Side-chain swaps in a minibinder for a MULE transposase domain

This site asks a binder to cover greasy side chains while satisfying the backbone hydrogen bonds of a strand edge and accommodating charged neighbors. The target is a MULE transposase domain-containing protein from grasses (Poaceae), possibly just one domain of it.

Target sequence: MAWRAKQKALEWRFGTYKDSYHHLPCLLELLQSRNLGTIIDIGDYQDENGDRILQRAFWSFGCMIEAFQHCRPVLYVDGTFLTGMYKGQLLTCIGVDANNMVVPIAFAFVESENVESWLWFLPLIKRAVVCDRLNVCVLQDWHSGLARPS

Starting binder: MPSPSDRPYLIDFNPEDGPDDFRIYYVDEDGSVYLVLSDGSVEPYEPDEDQREALRYRPLLRAAVAQ

Backbone model:
Amino acid sequence: MAWRAKQKALEWRFGTYKDSYHHLPCLLELLQSRNLGTIIDIGDYQDENGDRILQRAFWSFGCMIEAFQHCRPVLYVDGTFLTGMYKGQLLTCIGVDANNMVVPIAFAFVESENVESWLWFLPLIKRAVVCDRLNVCVLQDWHSGLARPS
Amino acid sequence: MPSPSDRPYLIDFNPEDGPDDFRIYYVDEDGSVYLVLSDGSVEPYEPDEDQREALRYRPLLRAAVAQ
């Protein structure tokens, strides 16, 4: 019963797996209207039935982008699997403020954590978050895997 | 128990490069840094002070995502 109730709550909030990816762009646009300077990038496609299927979604709220300008010039990126019935991964980008406290900077949902997803996510961070700031480095552990084929 | 998946890549964003471009460095277990070339090969690289400073934050940042 608890497992079934959790599944129903997720379906009600986001719909089924297919439906929740349909509603996420609308949710992000609403949150963007409440936070000026927010950057969102949505990738989708149509399947054989004409249904729009969310492929990936990037977001960085304007307050996160502004906070980064006062953070140390380093970001850390990683990916994690989504649990339950959803098939996909969350990419995260975090920074460090002047008090050495970790702060969230940007996020993405992707179908899988692969080279194509990272080659999409990293340029968005560069354009949206780093912008004109010099000497910013991004750290990534190998198992999240950008540049090493195999 | 280090593995290749536990070693950081360092990615350098340079605004003088195109908006979608960045440079990738591989950091070995001993802290040696290599530039990753477009054909996938690597060559030794001496990190600058900003890159060294960024690498010092890796333990803090890695611990934060592990939670």
């Amino acid at each position: 019963m608890a497992w079934r109730a959790k599944q129903k709550a997720l379906e009600w909030r986001f719909g089924t797996y297919k439906d929740s990816y349909h509603h996420l762009p609308c949710l992000l646009e609403l949150l963007q209207s409440r936070n000026l300077g927010t950057i969102i990038d949505i990738g989708d496609y149509q399947d054989e039935n004409g249904d729009r299927i969310l492929q990936r979604a990037f977001w960085s709220f304007g307050c996160m982008i502004e906070a980064f300008q006062h953070c140390r010039p380093v970001l850390y990126v990683d990916g994690t699997f989504l649990t339950g019935m959803y098939k996909g991964q969350l990419l995260t980008c975090i920074g460090v403020d002047a008090n050495n406290m970790v702060v969230p900077i940007a996020f993405a949902f992707v179908e899988s954590e692969n080279v194509e997803s990272w080659l999409w996510f990293l340029p968005l961070i560069k354009r949206a978050v780093v912008c004109d700031r010099l000497n910013v480095c991004v750290l990534q552990d190998w198992h999240s895997g950008l540049a090493r084929p195999s | 128990m280090p593995s290749p998946s536990d070693r950081p890549y360092l990615i350098d964003f340079n605004p003088e490069d195109g908006p979608d471009d960045f440079r990738i460095y591989y950091v070995d277990e001993d802290g040696s840094v290599y530039l990753v070339l477009s054909d996938g090969s690597v060559e030794p690289y001496e990190p600058d002070e900003d890159q060294r400073e960024a690498l010092r934050y890796r333990p803090l940042l890695r611990a934060a995502v592990a939670q």

All structures and binding outcomes here are computed, and no experiment backs them.

The binder has 67 residues; every residue mentioned with a higher number is the target's. Initially, the binder's first strand pairs with target Val138 and Gln140, the following loop meets the target helix around Leu122, and the binder's helix lies across target Val74, Tyr76 and Val96. Each mutant is made from, and compared with, the best design so far, called the template.

1. Should I prioritize Phe13Arg, Gln51Lys and Tyr57Leu when choosing which binders to make? Prediction: No, deprioritize this mutant; modelled binding falls. In the loop, Arg13 reaches target Cys131 and Asp132 but gives up Leu122, Val138 and a backbone bond to Val136. In the helix, Leu57 loses Val74, Val96 and the hydrogen bond to Arg72, while Lys51 keeps Cys137. Reduced nonpolar coverage is a plausible cause.

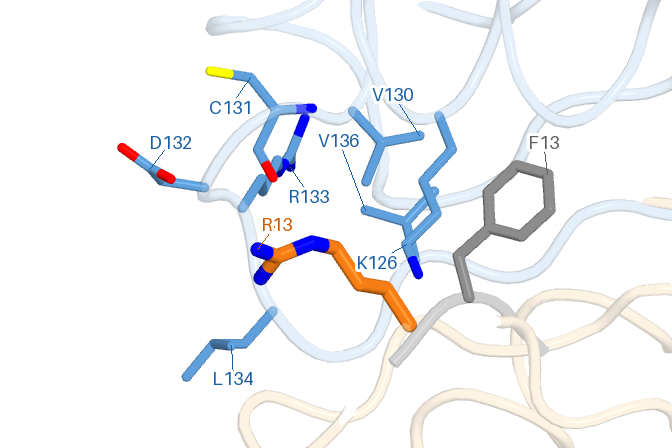
Phe13Arg, with the old side chain gray, the new one orange and target residues, including Lys126, Val130 and Cys131, blue. Here and below, any dashes link polar atoms that lie close in one sampled model; the description keeps to bonds found in a majority of the models.

2. Do Leu10Ala, Phe22Asn, Tyr26Trp and Ala64Leu leave binding intact? Prediction: No, they impair computed binding. Ala10 only grazes target Cys137 and Leu139, which leucine covered, and polar Asn22 abandons Leu119, Leu122 and Pro123. Trp26 brushes Trp142, Leu64 keeps Val102, and the binder shifts position. Uncovering two hydrophobic patches probably contributes.

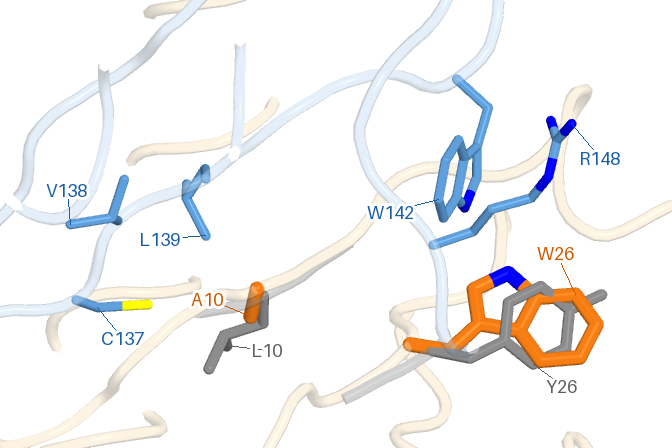
Leu10Ala and Tyr26Trp with target Cys137, Leu139, Trp142 and Arg148.

3. Does Leu10Gly weaken or strengthen the association with the target? Prediction: It weakens the modelled association. Leucine rests against target Cys137 and Leu139, whereas glycine hardly reaches that strand. Removing the side chain likely sacrifices buried surface and may loosen the binder's own strand.

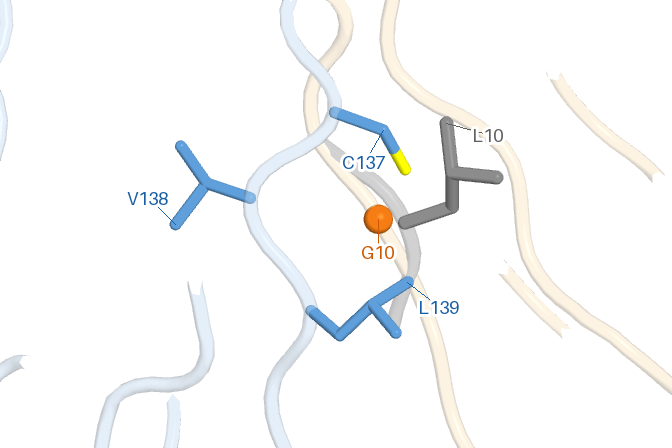
Leu10Gly with target Cys137, Val138 and Leu139.

4. If we swap in Phe22Leu, Leu55Ala and Leu60Phe, does the binder hold on any differently? Prediction: Yes, its expected hold weakens. Leu22 keeps target Leu122 but loses Leu119 and Pro123, and Ala55 scarcely reaches its former partner Leu139. Phe60 keeps Val96 and trades Asn100 for Val102. The two smaller side chains are suspects, though neither is tested alone.

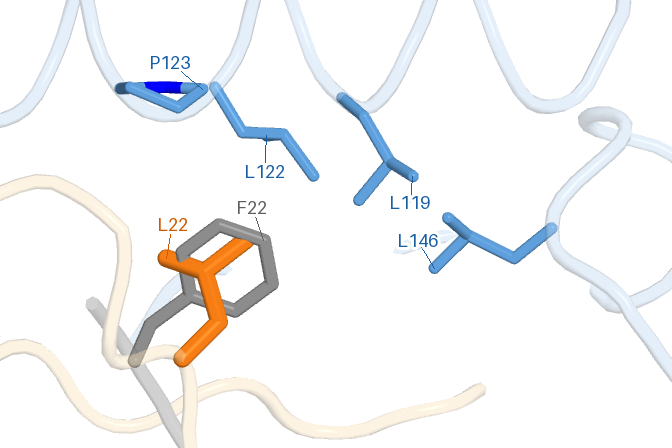
Phe22Leu with target Leu119, Leu122, Pro123 and Leu146.

5. Do Pro4Tyr, Tyr9Pro and Ile11Arg compromise recognition of the target? Prediction: Yes, predicted recognition suffers severely. No reliable bound arrangement emerges, so the new contacts are unknown. In the template, Pro4 touches target Trp142, while Tyr9 and Ile11 pair with the backbone of Gln140 and Val138. Proline lacks an amide hydrogen and may break that pairing; arginine would bring charge beside Leu122.

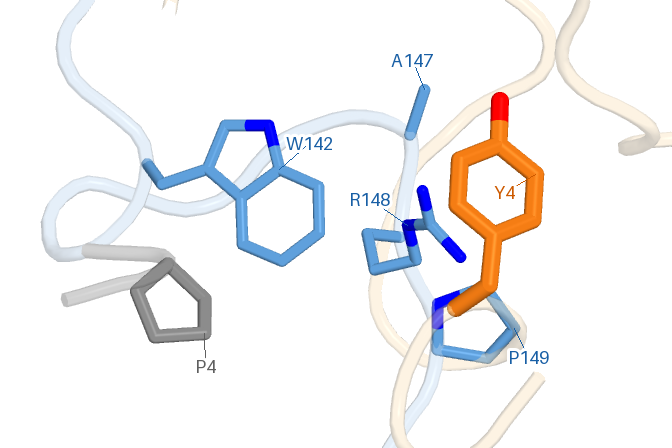
Pro4Tyr, laid onto the template's pose, with target Trp142, Ala147, Arg148 and Pro149.

6. Should I prioritize Tyr9Ile? Prediction: Yes, prioritize it; predicted binding rises. Isoleucine preserves the backbone bond to target Gln140 and the contact with Trp142, and now nestles against Gln140 and Ala147 too. Its branched shape suits a strand and may fit this spot better than tyrosine's ring. This mutant becomes the template.

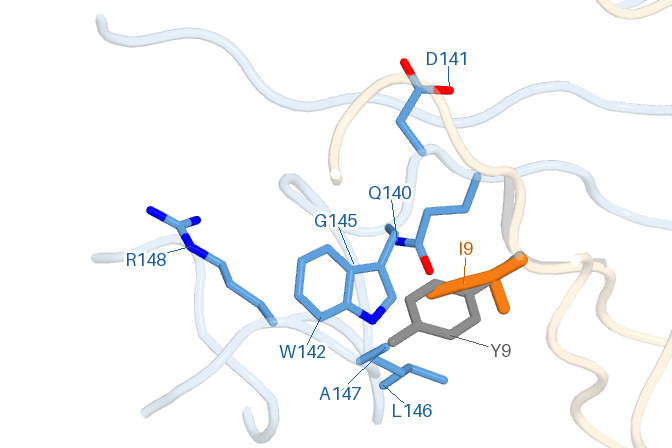
Tyr9Ile with target Gln140, Trp142 and Ala147.

7. Do Pro15Asp, Leu55Tyr, Tyr57Arg and Leu61Met leave binding intact? Prediction: No, they greatly impair modelled binding. The mutant cannot be placed with confidence. The template's Pro15 meets target Leu134, Leu55 meets Leu139, and Leu61 sits among Val74, Tyr76 and Ile94. Arg57 would face Arg72, formerly a hydrogen-bond partner, so repulsion may compound a disturbed hydrophobic fit.

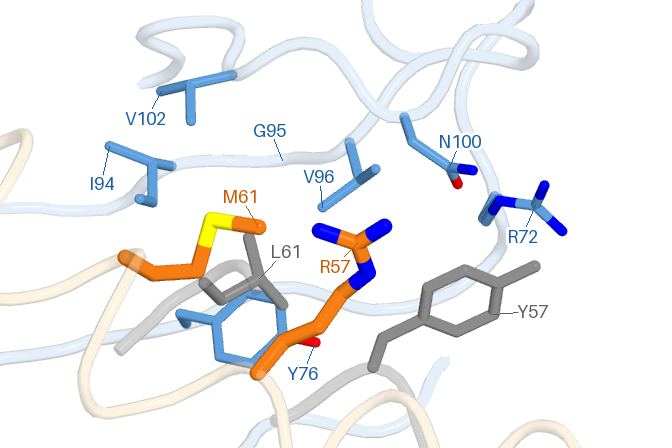
Leu61Met and Tyr57Arg with target Arg72, Tyr76, Ile94 and Val96.

8. Does Leu10Val weaken or strengthen the association? Prediction: It sharply weakens the computed association. Valine keeps target Cys137 but misses Leu139, and binder Ser5 and Ile24 lose contacts with His143 and Leu146, respectively. Shorter reach may matter, but the contacts do not explain so large a drop.

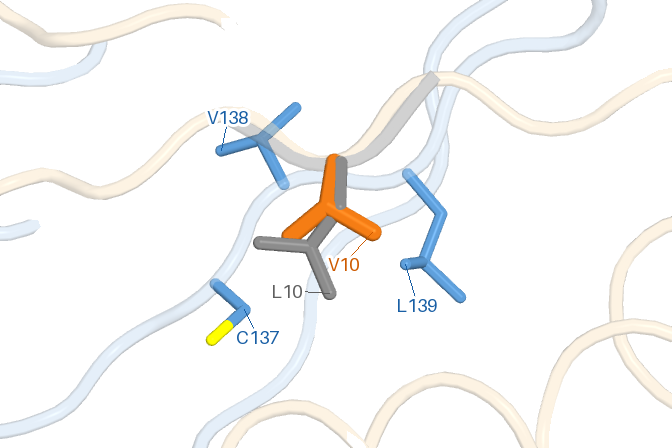
Leu10Val with target Cys137, Val138 and Leu139.

9. With Gly18Ala, Tyr26Phe, Ala54Ser and Leu61Ala, does the binder hold on any differently? Prediction: Yes, its expected hold is far weaker. No trustworthy complex is found. In the template, Gly18 bonds to target Lys126, Tyr26 touches Trp142 and Ala147, and Ala54 and Leu61 cover the nonpolar surface around Val74. Trimming Leu61 could leave a cavity, though any of the swaps may contribute.

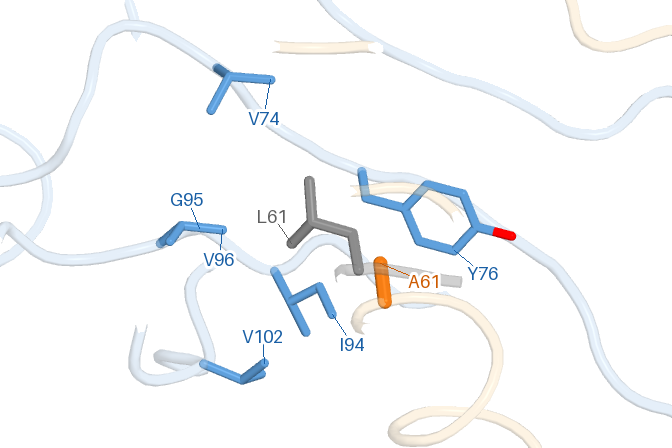
Leu61Ala with target Val74, Tyr76, Ile94 and Val96.

10. Do Pro8Tyr, Ile9Lys, Pro15Ala and Arg58Tyr compromise recognition? Prediction: No, modelled recognition improves. Tyr8 gains target Leu139, and Tyr58 exchanges a salt bridge with Asp141 for contact with Tyr76. Lys9 keeps the backbone bond to Gln140 but leaves Ala147, and Ala15 releases Leu134. Added aromatic coverage may outweigh these losses. All four swaps enter the template.

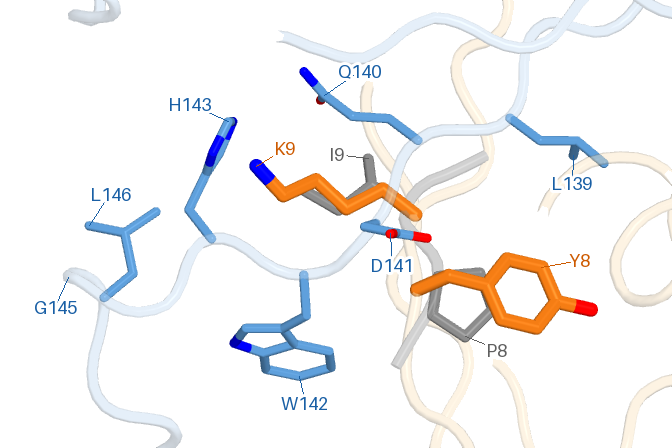
Ile9Lys and Pro8Tyr with target Leu139, Gln140 and Trp142.

11. Should I prioritize Ile11Lys, Phe22Asp, Ala54Leu and Leu60Gln? Prediction: No, deprioritize them; computed binding falls. Lys11 retains only its backbone bond to target Val138, and Asp22 exchanges the Leu122 patch for a salt bridge with Lys126. Leu54 adds Pro73, Gln60 leaves Val96 and bonds to Asn100, and the binder moves. The new polar links apparently cannot replace hydrophobic burial.

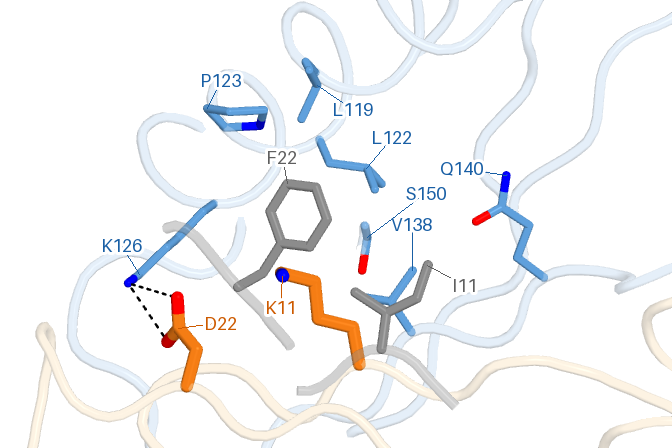
Ile11Lys and Phe22Asp with target Leu122, Lys126 and Val138.

12. Do Phe22Leu, Val27Leu and Leu60Arg leave binding intact? Prediction: No, predicted binding is badly impaired. Leu22 again loses target Leu119 and Pro123, and Leu27 loses a faint contact with Trp142. Arg60 bonds to the Asn100 backbone but leaves Val96. Thinner nonpolar coverage in two separate places may add up.

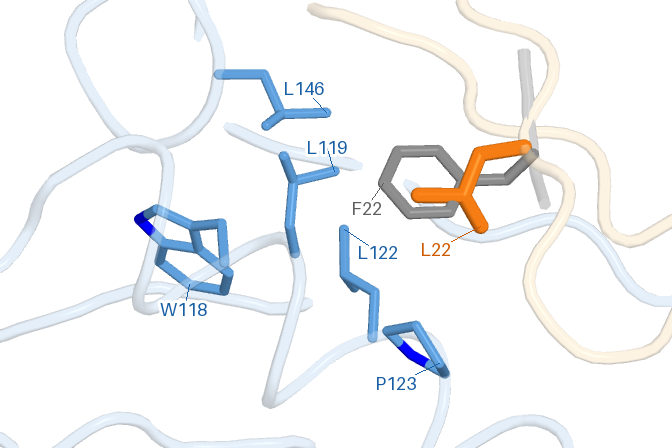
Phe22Leu with target Trp118, Leu119, Leu122 and Pro123.

13. Does Lys9Ile weaken or strengthen the association? Prediction: Neither; the modelled association is about the same. Isoleucine regains target Ala147, and both residues touch Trp142 and pair with the Gln140 backbone. This suggests that lysine alone does not account for the gain in mutant 10. The template keeps Lys9.

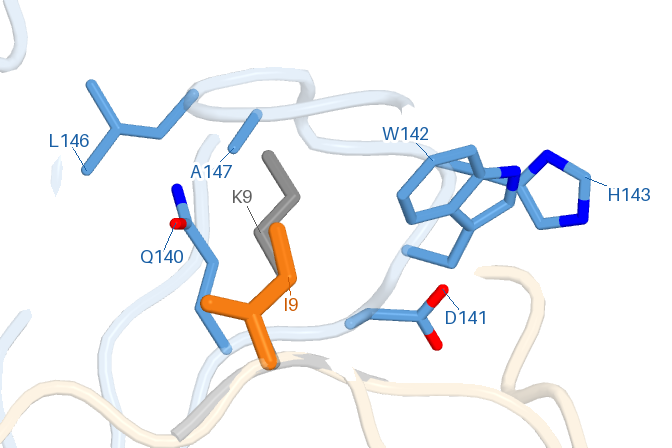
Lys9Ile with target Gln140, Trp142 and Ala147.

14. If we swap in Tyr26Glu, does the binder hold on any differently? Prediction: Not really; its expected hold is much as before. On the second strand, glutamate stays against target Trp142 and adds a salt bridge to Arg148, while binder Ile11 loses side-chain contact with Leu122 and Val138. These effects may cancel. The template keeps Tyr26.

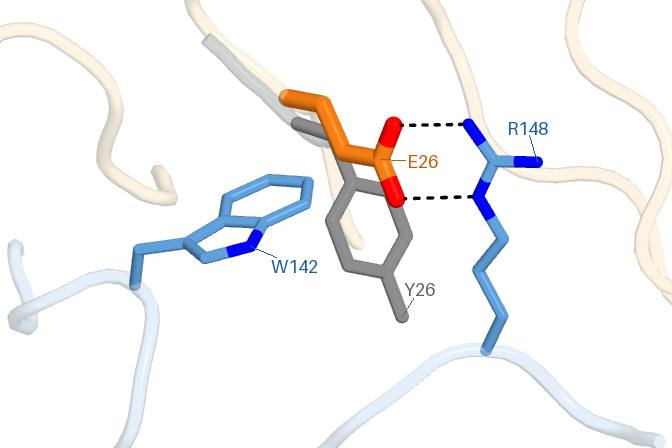
Tyr26Glu with target Trp142 and Arg148.

15. Do Phe22Leu, Asp50Glu and Leu61Phe compromise recognition? Prediction: No, computed recognition is essentially unaffected. Leu22 again touches only target Leu122, and Glu50 loses the hydrogen bond to Asn135. Phe61 keeps leucine's partners and adds Leu75, Gly95 and Leu139, so the larger ring may offset losses elsewhere. The template is unchanged.

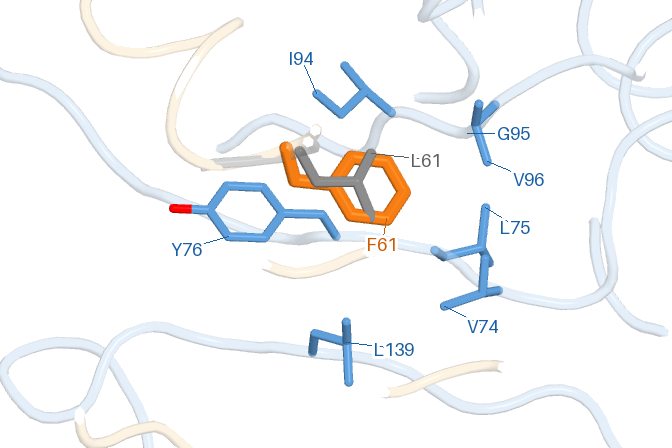
Leu61Phe with target Val74, Tyr76, Ile94 and Leu139.

16. Should I prioritize Leu10Phe, Asp50Ala and Leu60Phe? Prediction: Yes, prioritize them; modelled binding rises. Phe10 spans target Cys137 and Leu139, where this template's leucine reaches only Cys137. Phe60 adds Val102 to Val96 and Asn100, and Ala50 touches Asn135 without the former hydrogen bond. Broader coverage probably helps, but no swap is isolated, and Phe60 also appears in the poorer mutant 4. All three enter the template.

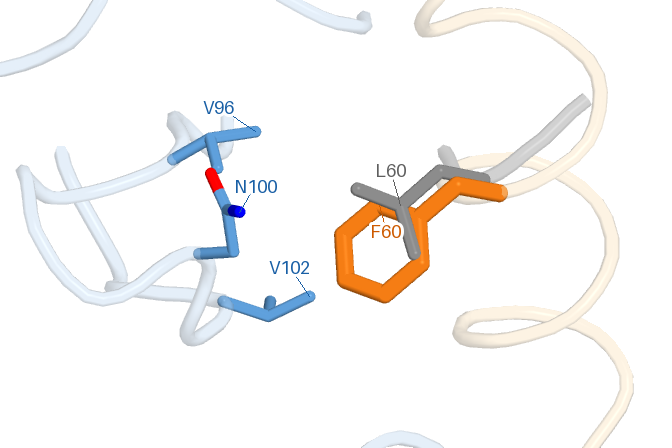
Leu60Phe with target Val96, Asn100 and Val102.

17. Does Ser5Trp leave binding intact? Prediction: No, it impairs predicted binding. Neither residue makes lasting target contact from this loop. Elsewhere, binder Phe10 loses Leu139, Ile11 loses Gln140, and Tyr26 loses its hydrogen bond to Ala147. The effect seems indirect, and its cause is unclear.

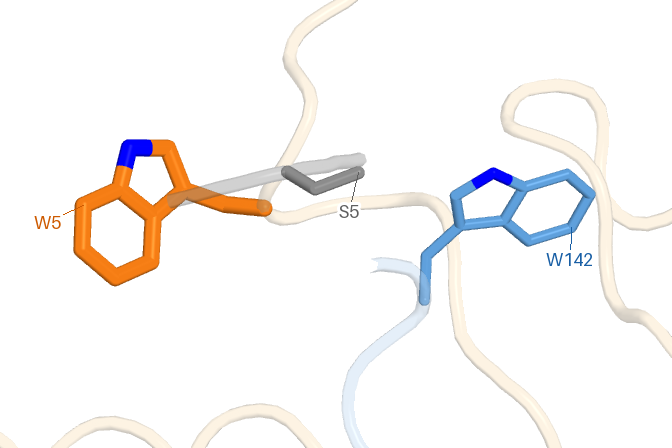
Ser5Trp with target Trp142.

18. Does Phe13Leu weaken or strengthen the association? Prediction: Neither; the computed association hardly changes. Leucine keeps target Lys126 and Val138, trades Val130 for Ile125, and bonds to Lys126 through its backbone. A smaller hydrophobic residue therefore seems adequate here. The template keeps Phe13.

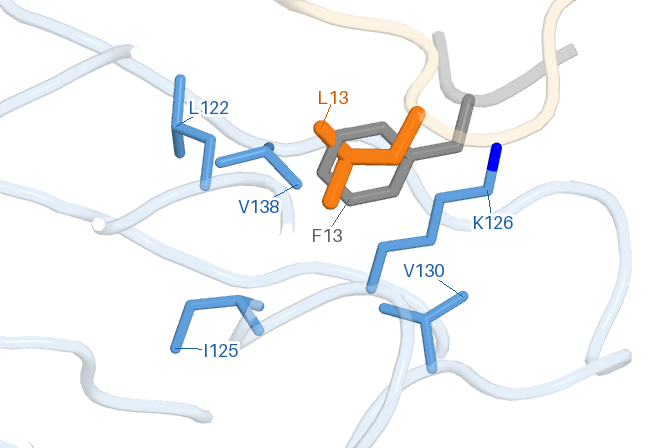
Phe13Leu with target Ile125, Lys126, Val130 and Val138.

19. With Lys9Ile, Phe13Leu and Leu55Gln, does the binder hold on any differently? Prediction: Yes, its expected hold weakens. Ile9 forfeits the hydrogen bonds that this template's lysine makes to the backbones of target Trp142, Ser144 and Leu146. Leu13 loses Val130, and both Gln55 and Phe10 lose touch with Leu139. The first two swaps are roughly neutral alone, casting suspicion on Gln55, but the Lys9Ile result comes from an earlier template. None is kept.

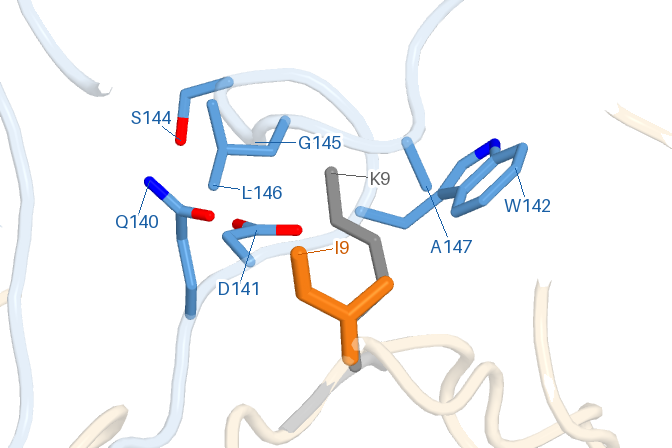
Lys9Ile with target Gln140, Trp142, Ser144 and Leu146.

The best design overall is mutant 16, with a confidently modelled interface predicted to be far better than the starting one. It carries Pro8Tyr, Tyr9Lys, Leu10Phe, Pro15Ala, Asp50Ala, Arg58Tyr and Leu60Phe.

Final binder: MPSPSDRYKFIDFNAEDGPDDFRIYYVDEDGSVYLVLSDGSVEPYEPDEAQREALRYYPFLRAAVAQ

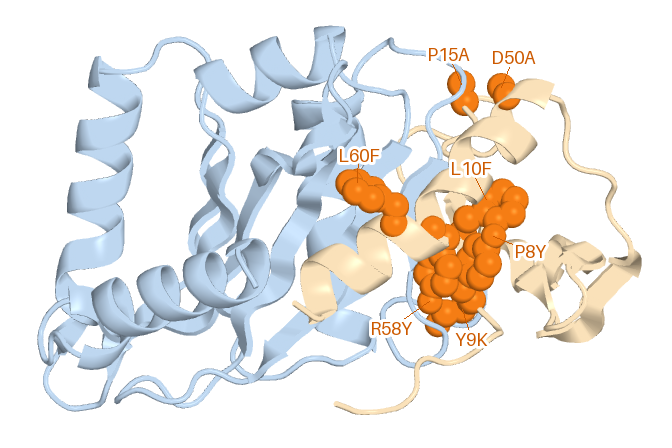
The whole final complex, with the target pale blue, the binder pale orange and side chains that differ from the start as orange spheres.

What does this target want? The predictions favor a binder strand paired through positions 9 and 11 with target Gln140 and Val138. Position 9 accepts isoleucine or lysine. Position 10 prefers leucine or phenylalanine beside Cys137 and Leu139; glycine and valine each lower predicted binding on their own.

Against the target helix, the predictions favor hydrophobic residues: Ile11, phenylalanine or leucine at 13, and preferably Phe22. On the binder's helix, they favor Ala54, Tyr57, Tyr58, Phe60 and a large nonpolar residue at 61, covering the surface from Val74 and Tyr76 to Val102. Most of these preferences rest on combined swaps.

With the same caveat, the predictions argue against proline at 9, charge at 11 or 13, polar residues at 22 or 60, replacing Leu55, and shrinking Leu61. Tryptophan at 5 is unfavorable by itself. Overall, they favor preserving hydrophobic coverage over trading it for a new salt bridge.